A histidine in a loop of ribonuclease P protein component 4, from an unclassified Candidatus Micrarchaeota archaeon, lies at the heart of this binding site. The starting binder, a 115-residue nanobody, surrounds it with hydrophobic side chains.

Target sequence: MQKRRDSKITIVVRERVEILLSEAHKIAKSNLVRAKRYIKLARRLAEKYRVRFTRVQKMHFCKKCNTPFVPGHNVKIGFDLRAHQIIYECKNCRAVIKFPYKKRKLHKQ

Starting nanobody: EVQLVESGGGLVQTGDSLRLSCAASGSFSLFNTPAWFRQAPGKQRELVARVISFDITEYADFAKVRFTISRDTAKQTVYLQMSSLRPEDTAVYYCAVRRLGKTYWGQGTQVTVSS

Predicted starting complex, target first:
């Protein structure tokens, strides 16, 4: 929960970032080059205005190569139960990205 | 702005199954995290299930075996399949979506499980 109100600029930037990420995912399988550009633009915009990505947003693209993740296509998702981590392996650049989780709260459908 | 409408509640007997639906109006994206909560009389609202990312879900301990959250992105609909219902599952069930730091709630649907 946020402790203070965002500025008007921050709200607009967050909305723009979400649009760019969404557009990247729409074309991730059909035009990877453009999809990566959209991710790169979203990251540049977030950096310029010092807007942090949400955890959910970070889980949807590769921070190393800007590939939007599409399960079953370009990312392998696994669990390290001992370390309490979700493990993402990007198939485009082979980067391994780890996300912590709380014990006993995660299931894959 | 996101508006949510739940349906599928009702009166059922112990052991029955029931499927709740939540229709979302407005934009429903991958970055919205849908969830179901419930509130029994005299108790605080509690999480039942939440989608975190793709098909990764978080369940309350009481729901892990008996309940399943799912979604149909084409229909902008979220489901809660409940099985082996018990009287202690009696509650108002709420659909919720978190978007850009805000949580949006439906009005709820009553589920009553009789002995």
């Amino acid at each position: 929960m946020q402790k203070r109100r965002d500025s008007k600029i921050t709200i607009v930037v967050r909305e723009r970032v979400e649009i760019l990420l969404s557009e990247a995912h729409k074309i991730a399988k059909s035009n990877l080059v453009r999809a990566k550009r959209y991710i790169k633009l979203a990251r540049r915009l977030a950096e310029k205005y010092r807007v942090r990505f949400t955890r959910v947003q970070k889980m949807h693209f590769c921070k190393k190569c800007n590939t939007p993740f599409v399960p079953g296509h370009n990312v392998k998702i696994g669990f390290d139960l001992r370390a309490h981590q979700i493990i993402y392996e990007c198939k485009n650049c082979r980067a391994v990205i780890k996300f912590p989780y709380k014990k006993r709260k995660l299931h894959k459908q | 702005e996101v508006q949510l409408v739940e349906s599928g509640g009702g009166l059922v007997q112990t052991g029955d199954s029931l499927r709740l639906s939540c229709a979302a109006s407005g934009s429903f994206s991958l970055f919205n995290t849908p969830a179901w909560f419930r509130q029994a009389p005299g108790k605080q609202r509690e999480l039942v299930a939440r989608v975190i990312s793709f098909d990764i879900t978080e369940y309350a301990d009481f729901a892990k075996v008996r309940f399943t959250i799912s979604r149909d992105t084409a229909k902008q609909t979220v489901y809660l399949q409940m099985s082996s219902l018990r009287p202690e599952d009696t509650a108002v069930y709420y659909c919720a979506v978190r978007r850009l730091g805000k949580t949006y709630w439906g009005q709820g649907t009553q589920v009553t499980v009789s002995s």

Residues are numbered sequentially along each chain, without an antibody numbering scheme. Every structure and outcome here is computed, and none rests on a binding measurement.

The histidine is the target's His60. At the outset, the binder's CDR1 lies between it and the helix bearing Glu18, Leu21, Ser22 and His25. CDR2 covers the target's Met59, nearby strands and C-terminal tail, while CDR3 reaches its Arg14 and Glu18. Each design is compared with its parent, the best design up to that point.

## Design 1

Suppose R99W and L100P are present in CDR3. Does the nanobody become a poorer binder?

Prediction: No, it is predicted to be about as good as before, though in a different pose. The binder's Arg99 forms a salt bridge with the target's Glu18, and Leu100 rests against Arg14. Trp99 instead meets the target's His60, Phe69 and Pro71 and hydrogen-bonds to the Phe69 backbone, while Pro100 lies against His25 and His60. One arrangement seems simply to replace another, and the parent stays.

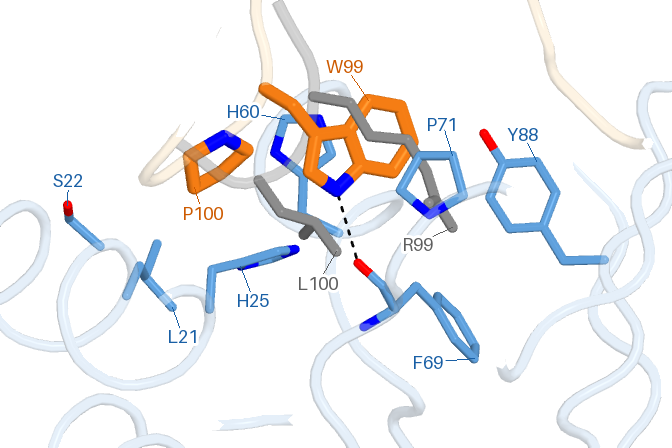
R99W and L100P near the target's His25, His60, Phe69 and Pro71, with the old binder laid onto the new pose, old side chains in gray, new ones in orange and target residues in blue. Only one of the repeated predictions is pictured each time, with dashes for its possible hydrogen bonds; the discussion ignores those that don't recur across predictions.

## Design 2

What do S53V in CDR2 and G101N in CDR3 mean for target engagement?

Prediction: Probably much stronger engagement. The binder's Ser53 touches the target's Met59 and hydrogen-bonds to Tyr88. Val53 gives up that bond but keeps Met59, plausibly a better partner for a nonpolar side chain. Asn101 grazes the target's Thr54, where glycine had no lasting contact. Their contributions cannot be separated, and both mutations are carried forward.

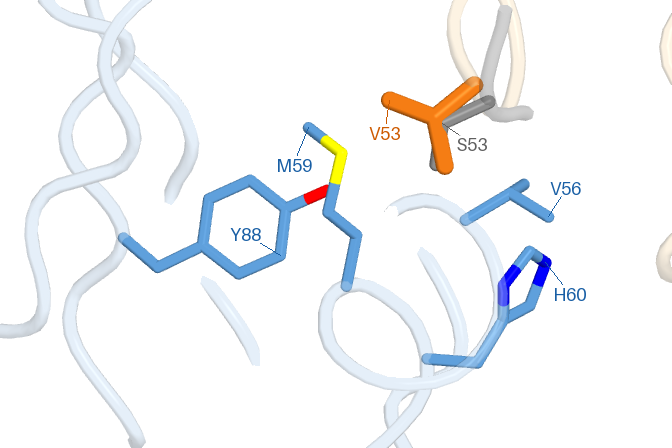
S53V beside the target's Val56, Met59, His60 and Tyr88.

## Design 3

After L30I in CDR1, does the nanobody bind more or less avidly?

Prediction: More avidly, the model suggests. The binder's Ile30 lies against the target's His25 and His60, just as leucine does, and elsewhere its Ile56 loses touch with the target's Ile86. These contacts do not explain the gain, although branching closer to the backbone may steady the loop. This design becomes the parent.

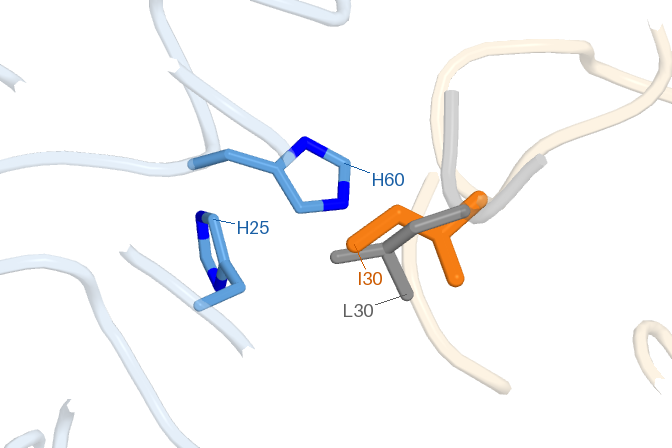
L30I beside the target's His25 and His60.

## Design 4

Is the variant with F31Y in CDR1 and I56L in CDR2 an upgrade or a downgrade?

Prediction: A downgrade in modelled binding. Relative to phenylalanine, the binder's Tyr31 adds a hydrogen bond to the backbone of the target's Leu21 and keeps Ser22, Gln57 and His60, but loses Glu18 and His25. The binder's Leu56 leans on the target's Ile86, whereas Ile56 leans on Phe79. Either shift could be costly, and the parent is retained.

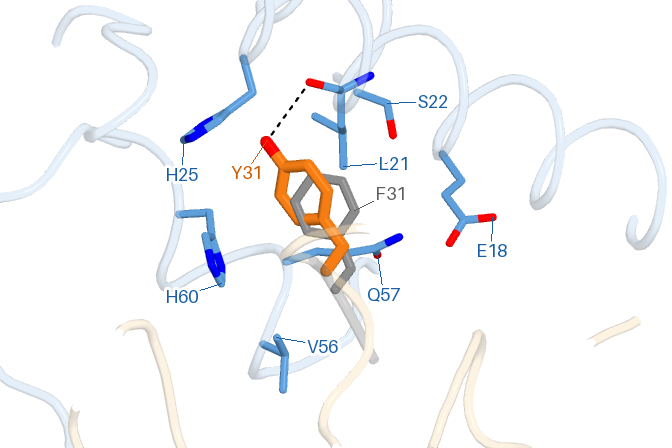
F31Y among the target's Glu18, Leu21, Ser22, His25, Gln57 and His60.

## Design 5

Is the CDR1 pair F31Y and N32S a gain, a loss or neutral for binding?

Prediction: A computed gain. This time the binder's Tyr31 keeps all of phenylalanine's contacts and adds hydrogen bonds to the target's His25 and the backbone of Leu21 and Ser22. The binder's Ser32 gives up only asparagine's faint contact with the target's Glu18. The contrast with design 4 casts suspicion on I56L, though N32S may also be helping. Both mutations join the parent.

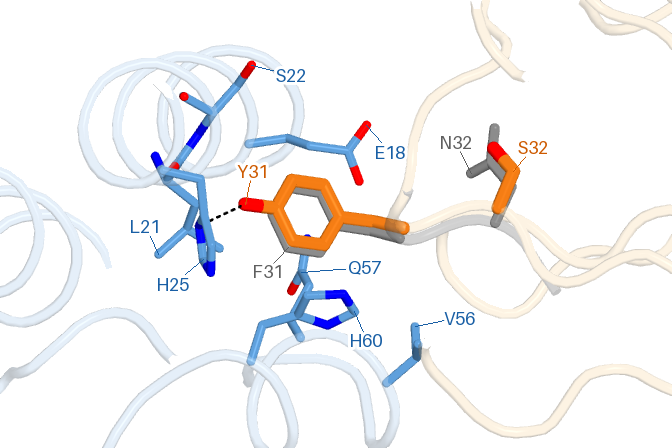
F31Y and N32S near the target's Glu18, Leu21, Ser22, His25 and His60.

## Design 6

Suppose Y31R in CDR1 is combined with Y59T in CDR2. Is the result a poorer binder?

Prediction: Yes, a far poorer one is expected, and the model cannot place it reliably. In the parent, the binder's Tyr31 is wedged between the target's helix and His60, while Tyr59 only brushes Lys105, His107 and Gln109. A long, charged arginine may suit that partly nonpolar niche badly, but Y59T could share the blame. Neither is kept.

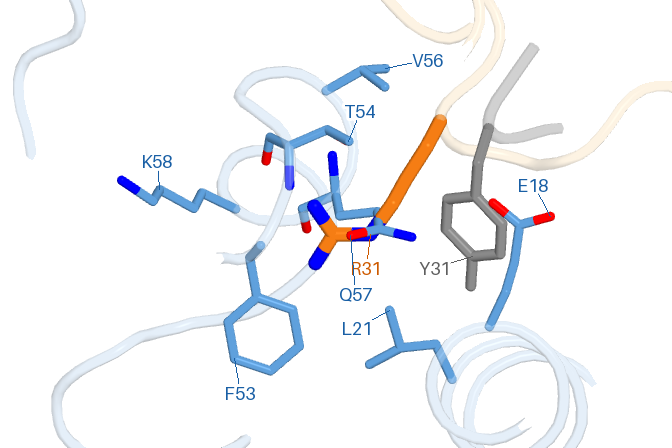
Y31R near the target's Glu18, Leu21, Val56 and Gln57, with the variant laid onto the earlier design's pose.

## Design 7

What is the consequence of I30K in CDR1 for target engagement?

Prediction: Probably much weaker engagement. The binder's Ile30 touches both His25 and His60 of the target, whereas Lys30 retains only His60. This lone mutation suggests that the histidine rings favor a compact hydrocarbon over a flexible, charged chain. Ile30 stays.

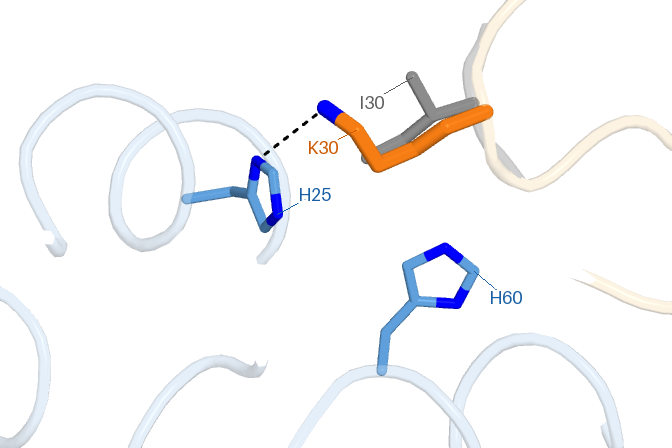
I30K beside the target's His25 and His60.

## Design 8

With L100D in CDR3, does the nanobody bind more or less avidly?

Prediction: Less avidly, it seems from the model. The binder's Leu100 rests against the target's Arg14, but Asp100 only skims Arg14 and Thr54, and the binder's Arg99 loses a salt bridge to the target's Glu15. An acid might look a natural partner for arginine, yet it offers little nonpolar surface and may be repelled by the target's Glu15 and Glu18. The parent is unchanged.

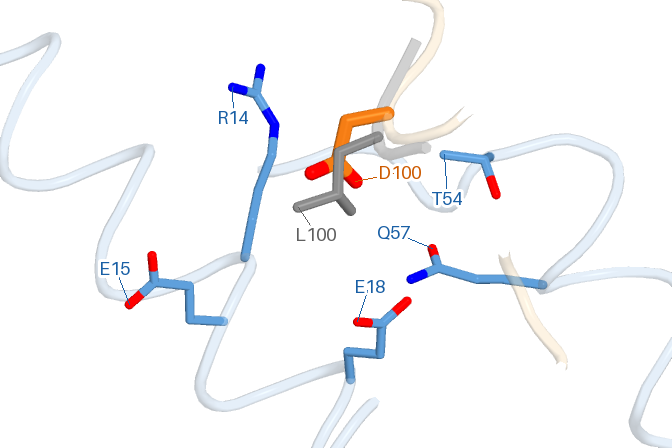
L100D near the target's Arg14, Glu15, Glu18 and Thr54.

## Design 9

Do Y31T in CDR1 and T57Y in CDR2 make an upgrade or a downgrade?

Prediction: An upgrade in predicted binding. The binder's Thr31 gives up tyrosine's contacts with the target's Leu21, Ser22 and His25, keeps Gln57 and His60, and reaches Val56. It hydrogen-bonds to the target's Glu18 through both side chain and backbone. The binder's Ser29 and the backbone of Ile30 now bond to that glutamate too, while Arg99 loses its salt bridge to it. The smaller residue apparently lets CDR1 close around the carboxylate.

Meanwhile the binder's Tyr57 pairs backbone to backbone with the target's His107 and lies against Gln109, where threonine made only glancing contact. Both mutations are carried forward, with the credit undivided.

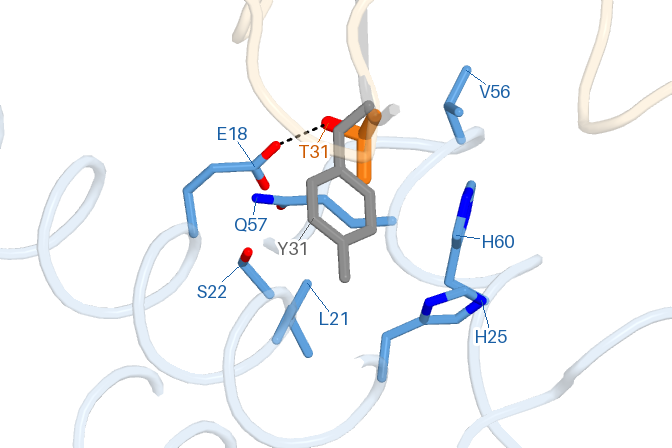
Y31T among the target's Glu18, Leu21, Ser22, His25, Val56, Gln57 and His60.

## Design 10

Is the CDR2 pair D55Y and I56W a gain, a loss or neutral?

Prediction: A large loss in computed binding. The binder's Asp55 pairs with the backbone of the target's Gln109, whereas Tyr55 sits against Pro71 instead. Trp56 keeps isoleucine's contact with the target's Phe79 and adds Ile77, Leu106, His107 and Lys108. However, the binder's Ile30 loses Leu21 and its backbone bond to Glu18, and Ser29 fits less closely against Glu18. The extra bulk may shift the whole nanobody, and both mutations are dropped.

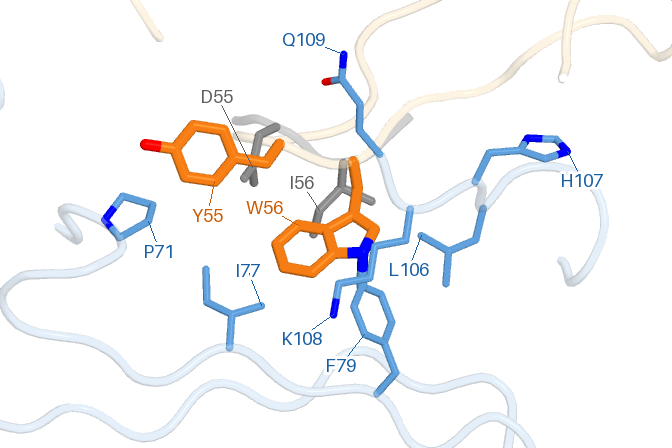
D55Y and I56W near the target's Pro71, Ile77, Phe79 and Leu106 through Gln109.

## Design 11

Suppose Y57H in CDR2 and L100Y in CDR3 are present. Does binding become poorer?

Prediction: Yes, far poorer in the model. The binder's His57 reproduces tyrosine's contacts with the target's His107 and Gln109. Leu100 lies across the target's Arg14, Glu15 and Glu18; Tyr100 loses Glu15, reaches Thr54, and hydrogen-bonds to Gln57 and the Arg14 backbone. Yet CDR1 loses the same contacts as in design 10. The larger ring may crowd it away from Glu18, though L100Y is not tested alone. The parent stands.

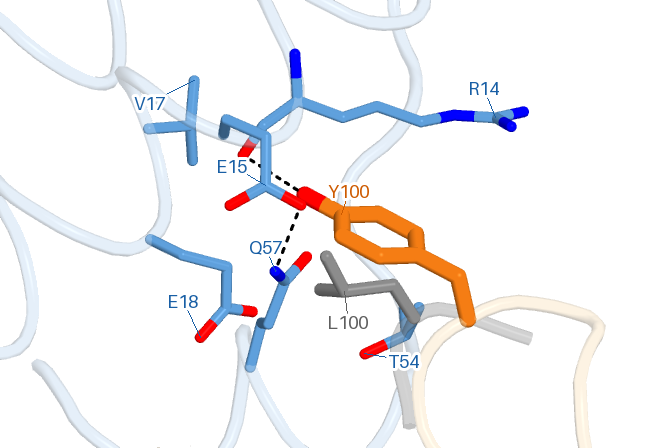
L100Y among the target's Arg14, Glu15, Glu18, Thr54 and Gln57.

## Design 12

How do Y57T and E58A in CDR2 affect target engagement?

Prediction: Probably no change in engagement. The binder's Thr57 loses tyrosine's backbone pairing with the target's His107 and its contact with Gln109, and only grazes Lys105, Leu106 and His107. Ala58, like the glutamate before it, has just a light hold on this tail. Tyr57 therefore looks dispensable, unless E58A compensates for its loss. The parent is kept.

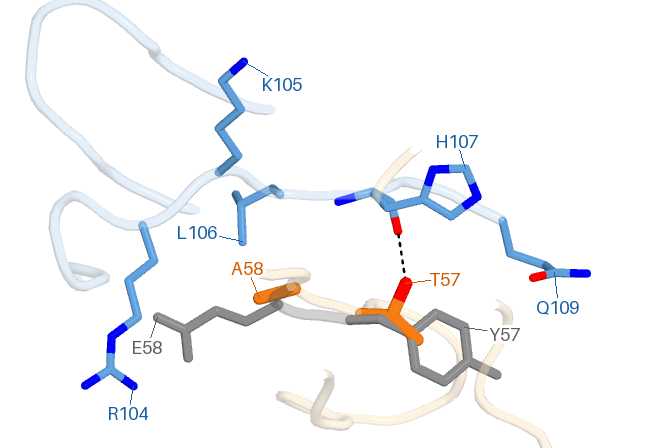
Y57T and E58A beside the target's Lys105, Leu106, His107 and Gln109.

## Design 13

After T31F in CDR1 and V53S in CDR2, does the nanobody bind more or less avidly?

Prediction: Less avidly, by the calculation. Both mutations restore starting residues. The binder's Phe31 reaches the target's Leu21 and Ser22 but lacks threonine's hydrogen bonds to Glu18, and Ser29 and Ile30 also loosen their hold. Ser53, like valine, touches the target's Met59. The binder's Arg99 regains its salt bridge with Glu18, while its Lys64 comes near the target's like-charged Lys105. The weakened CDR1 network is a plausible cause, though V53S may contribute. Neither reversal is kept.

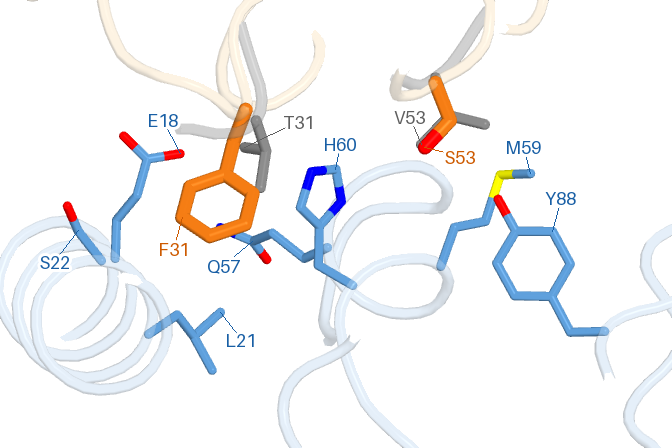
T31F and V53S near the target's Glu18, Leu21, Ser22, Met59, His60 and Tyr88.

## Design 14

Is the CDR2 variant with V53M and I56L an upgrade or a downgrade?

Prediction: A steep downgrade in expected binding. The binder's Met53 extends beyond valine's partner, the target's Met59, to Ile86 and Tyr88. Leu56 keeps the target's Phe79 and also reaches Ile86, while the binder's Phe54 loses Tyr88. The new side chains may be crowding this patch and displacing Phe54, so the added contacts bring no benefit. The parent remains.

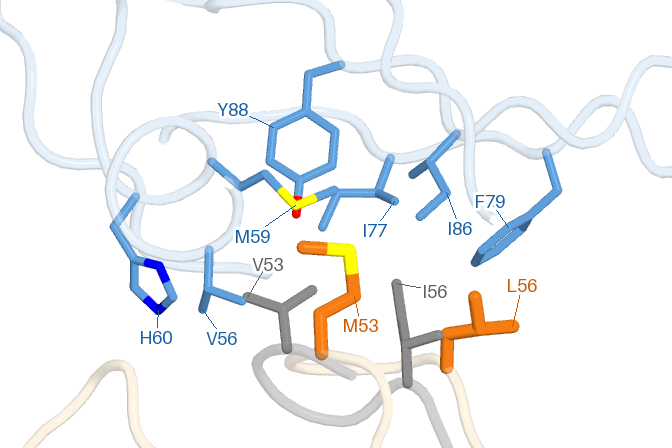
V53M and I56L near the target's Met59, Phe79, Ile86 and Tyr88.

## Design 15

Are I30R in CDR1 and Y57T in CDR2 together a gain, a loss or neutral?

Prediction: A large predicted loss, with no dependable binding geometry. In the parent, the binder's Ile30 nestles against the target's Glu18, Leu21, Ser22, His25 and His60, and Tyr57 pairs with His107. Since Y57T is tolerated in design 12 and lysine at position 30 is harmful alone, arginine is the likelier cause. Both mutations are discarded.

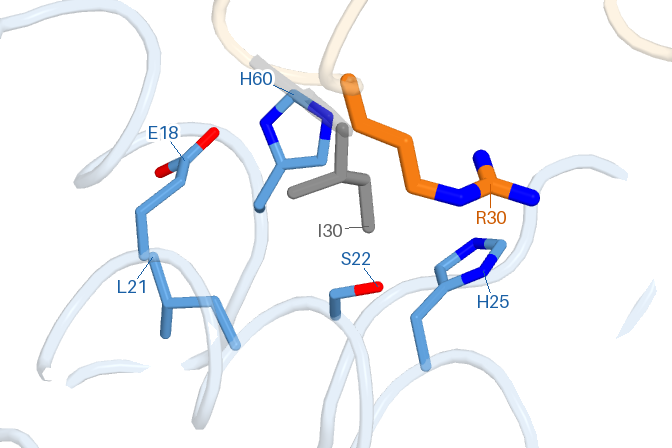
I30R near the target's Glu18, Leu21, Ser22, His25 and His60, with the variant laid onto the earlier design's pose.

## Design 16

Suppose F54K in CDR2 accompanies L100F in CDR3. Is this a poorer binder?

Prediction: Yes, a far poorer one is predicted, and its placement is uncertain. The parent's Phe54 sits among the target's His60, Phe69, Pro71 and Tyr88, a ring-lined patch where lysine's charge is probably unwelcome. Phe100 also replaces the leucine that lies against the target's Arg14, Glu15 and Glu18 with a bulkier group. Either could be responsible, and neither is adopted.

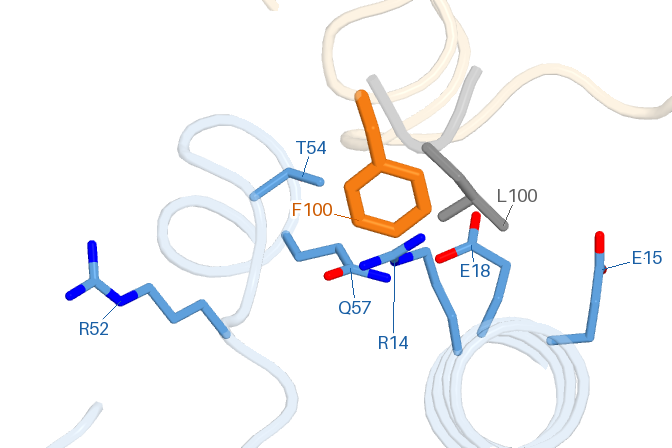
L100F near the target's Arg14, Glu15, Glu18, Thr54 and Gln57, with the variant laid onto the earlier design's pose.

## What this target favors

Design 9 is the best overall. It carries L30I, F31T, N32S, S53V, T57Y and G101N, has a confidently modelled interface, and is predicted to bind far better than the starting nanobody.

Final sequence: EVQLVESGGGLVQTGDSLRLSCAASGSFSITSTPAWFRQAPGKQRELVARVIVFDIYEYADFAKVRFTISRDTAKQTVYLQMSSLRPEDTAVYYCAVRRLNKTYWGQGTQVTVSS

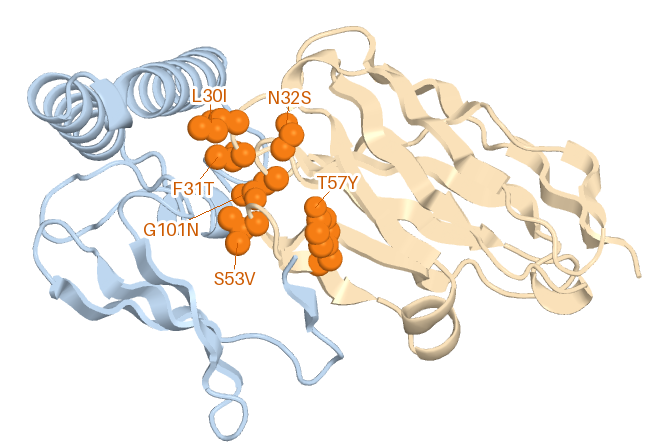
The whole final complex, with the target in pale blue, the binder in pale orange and side chains that differ from the start as orange spheres.

In CDR1, the predictions favor isoleucine at position 30, against the target's His25 and His60, and a small hydroxyl-bearing threonine at 31, which joins Ser29 and the loop backbone in holding the target's Glu18. Tyrosine at 31 is a workable alternative in some settings. In CDR2, they favor compact, branched Val53 and Ile56 against the target's Met59 and Phe79, with aromatic Phe54 in the ring-lined patch. Binder positions 55 and 57 pair with the target's tail through their backbones, and the side chain at 57 seems less critical. In CDR3, the favored design lays nonpolar Leu100 against the target's Arg14 and pairs Arg99 with Glu15.

The clearest things to avoid are a positive charge at binder position 30 and an acid at 100. With less certainty, because the mutations come in pairs, the predictions also disfavor positive charges at 31 and 54, leucine at 56, and bulkier residues at 53, 55, 56 and 100, especially where new contacts come at the expense of CDR1's hold on the target's Glu18.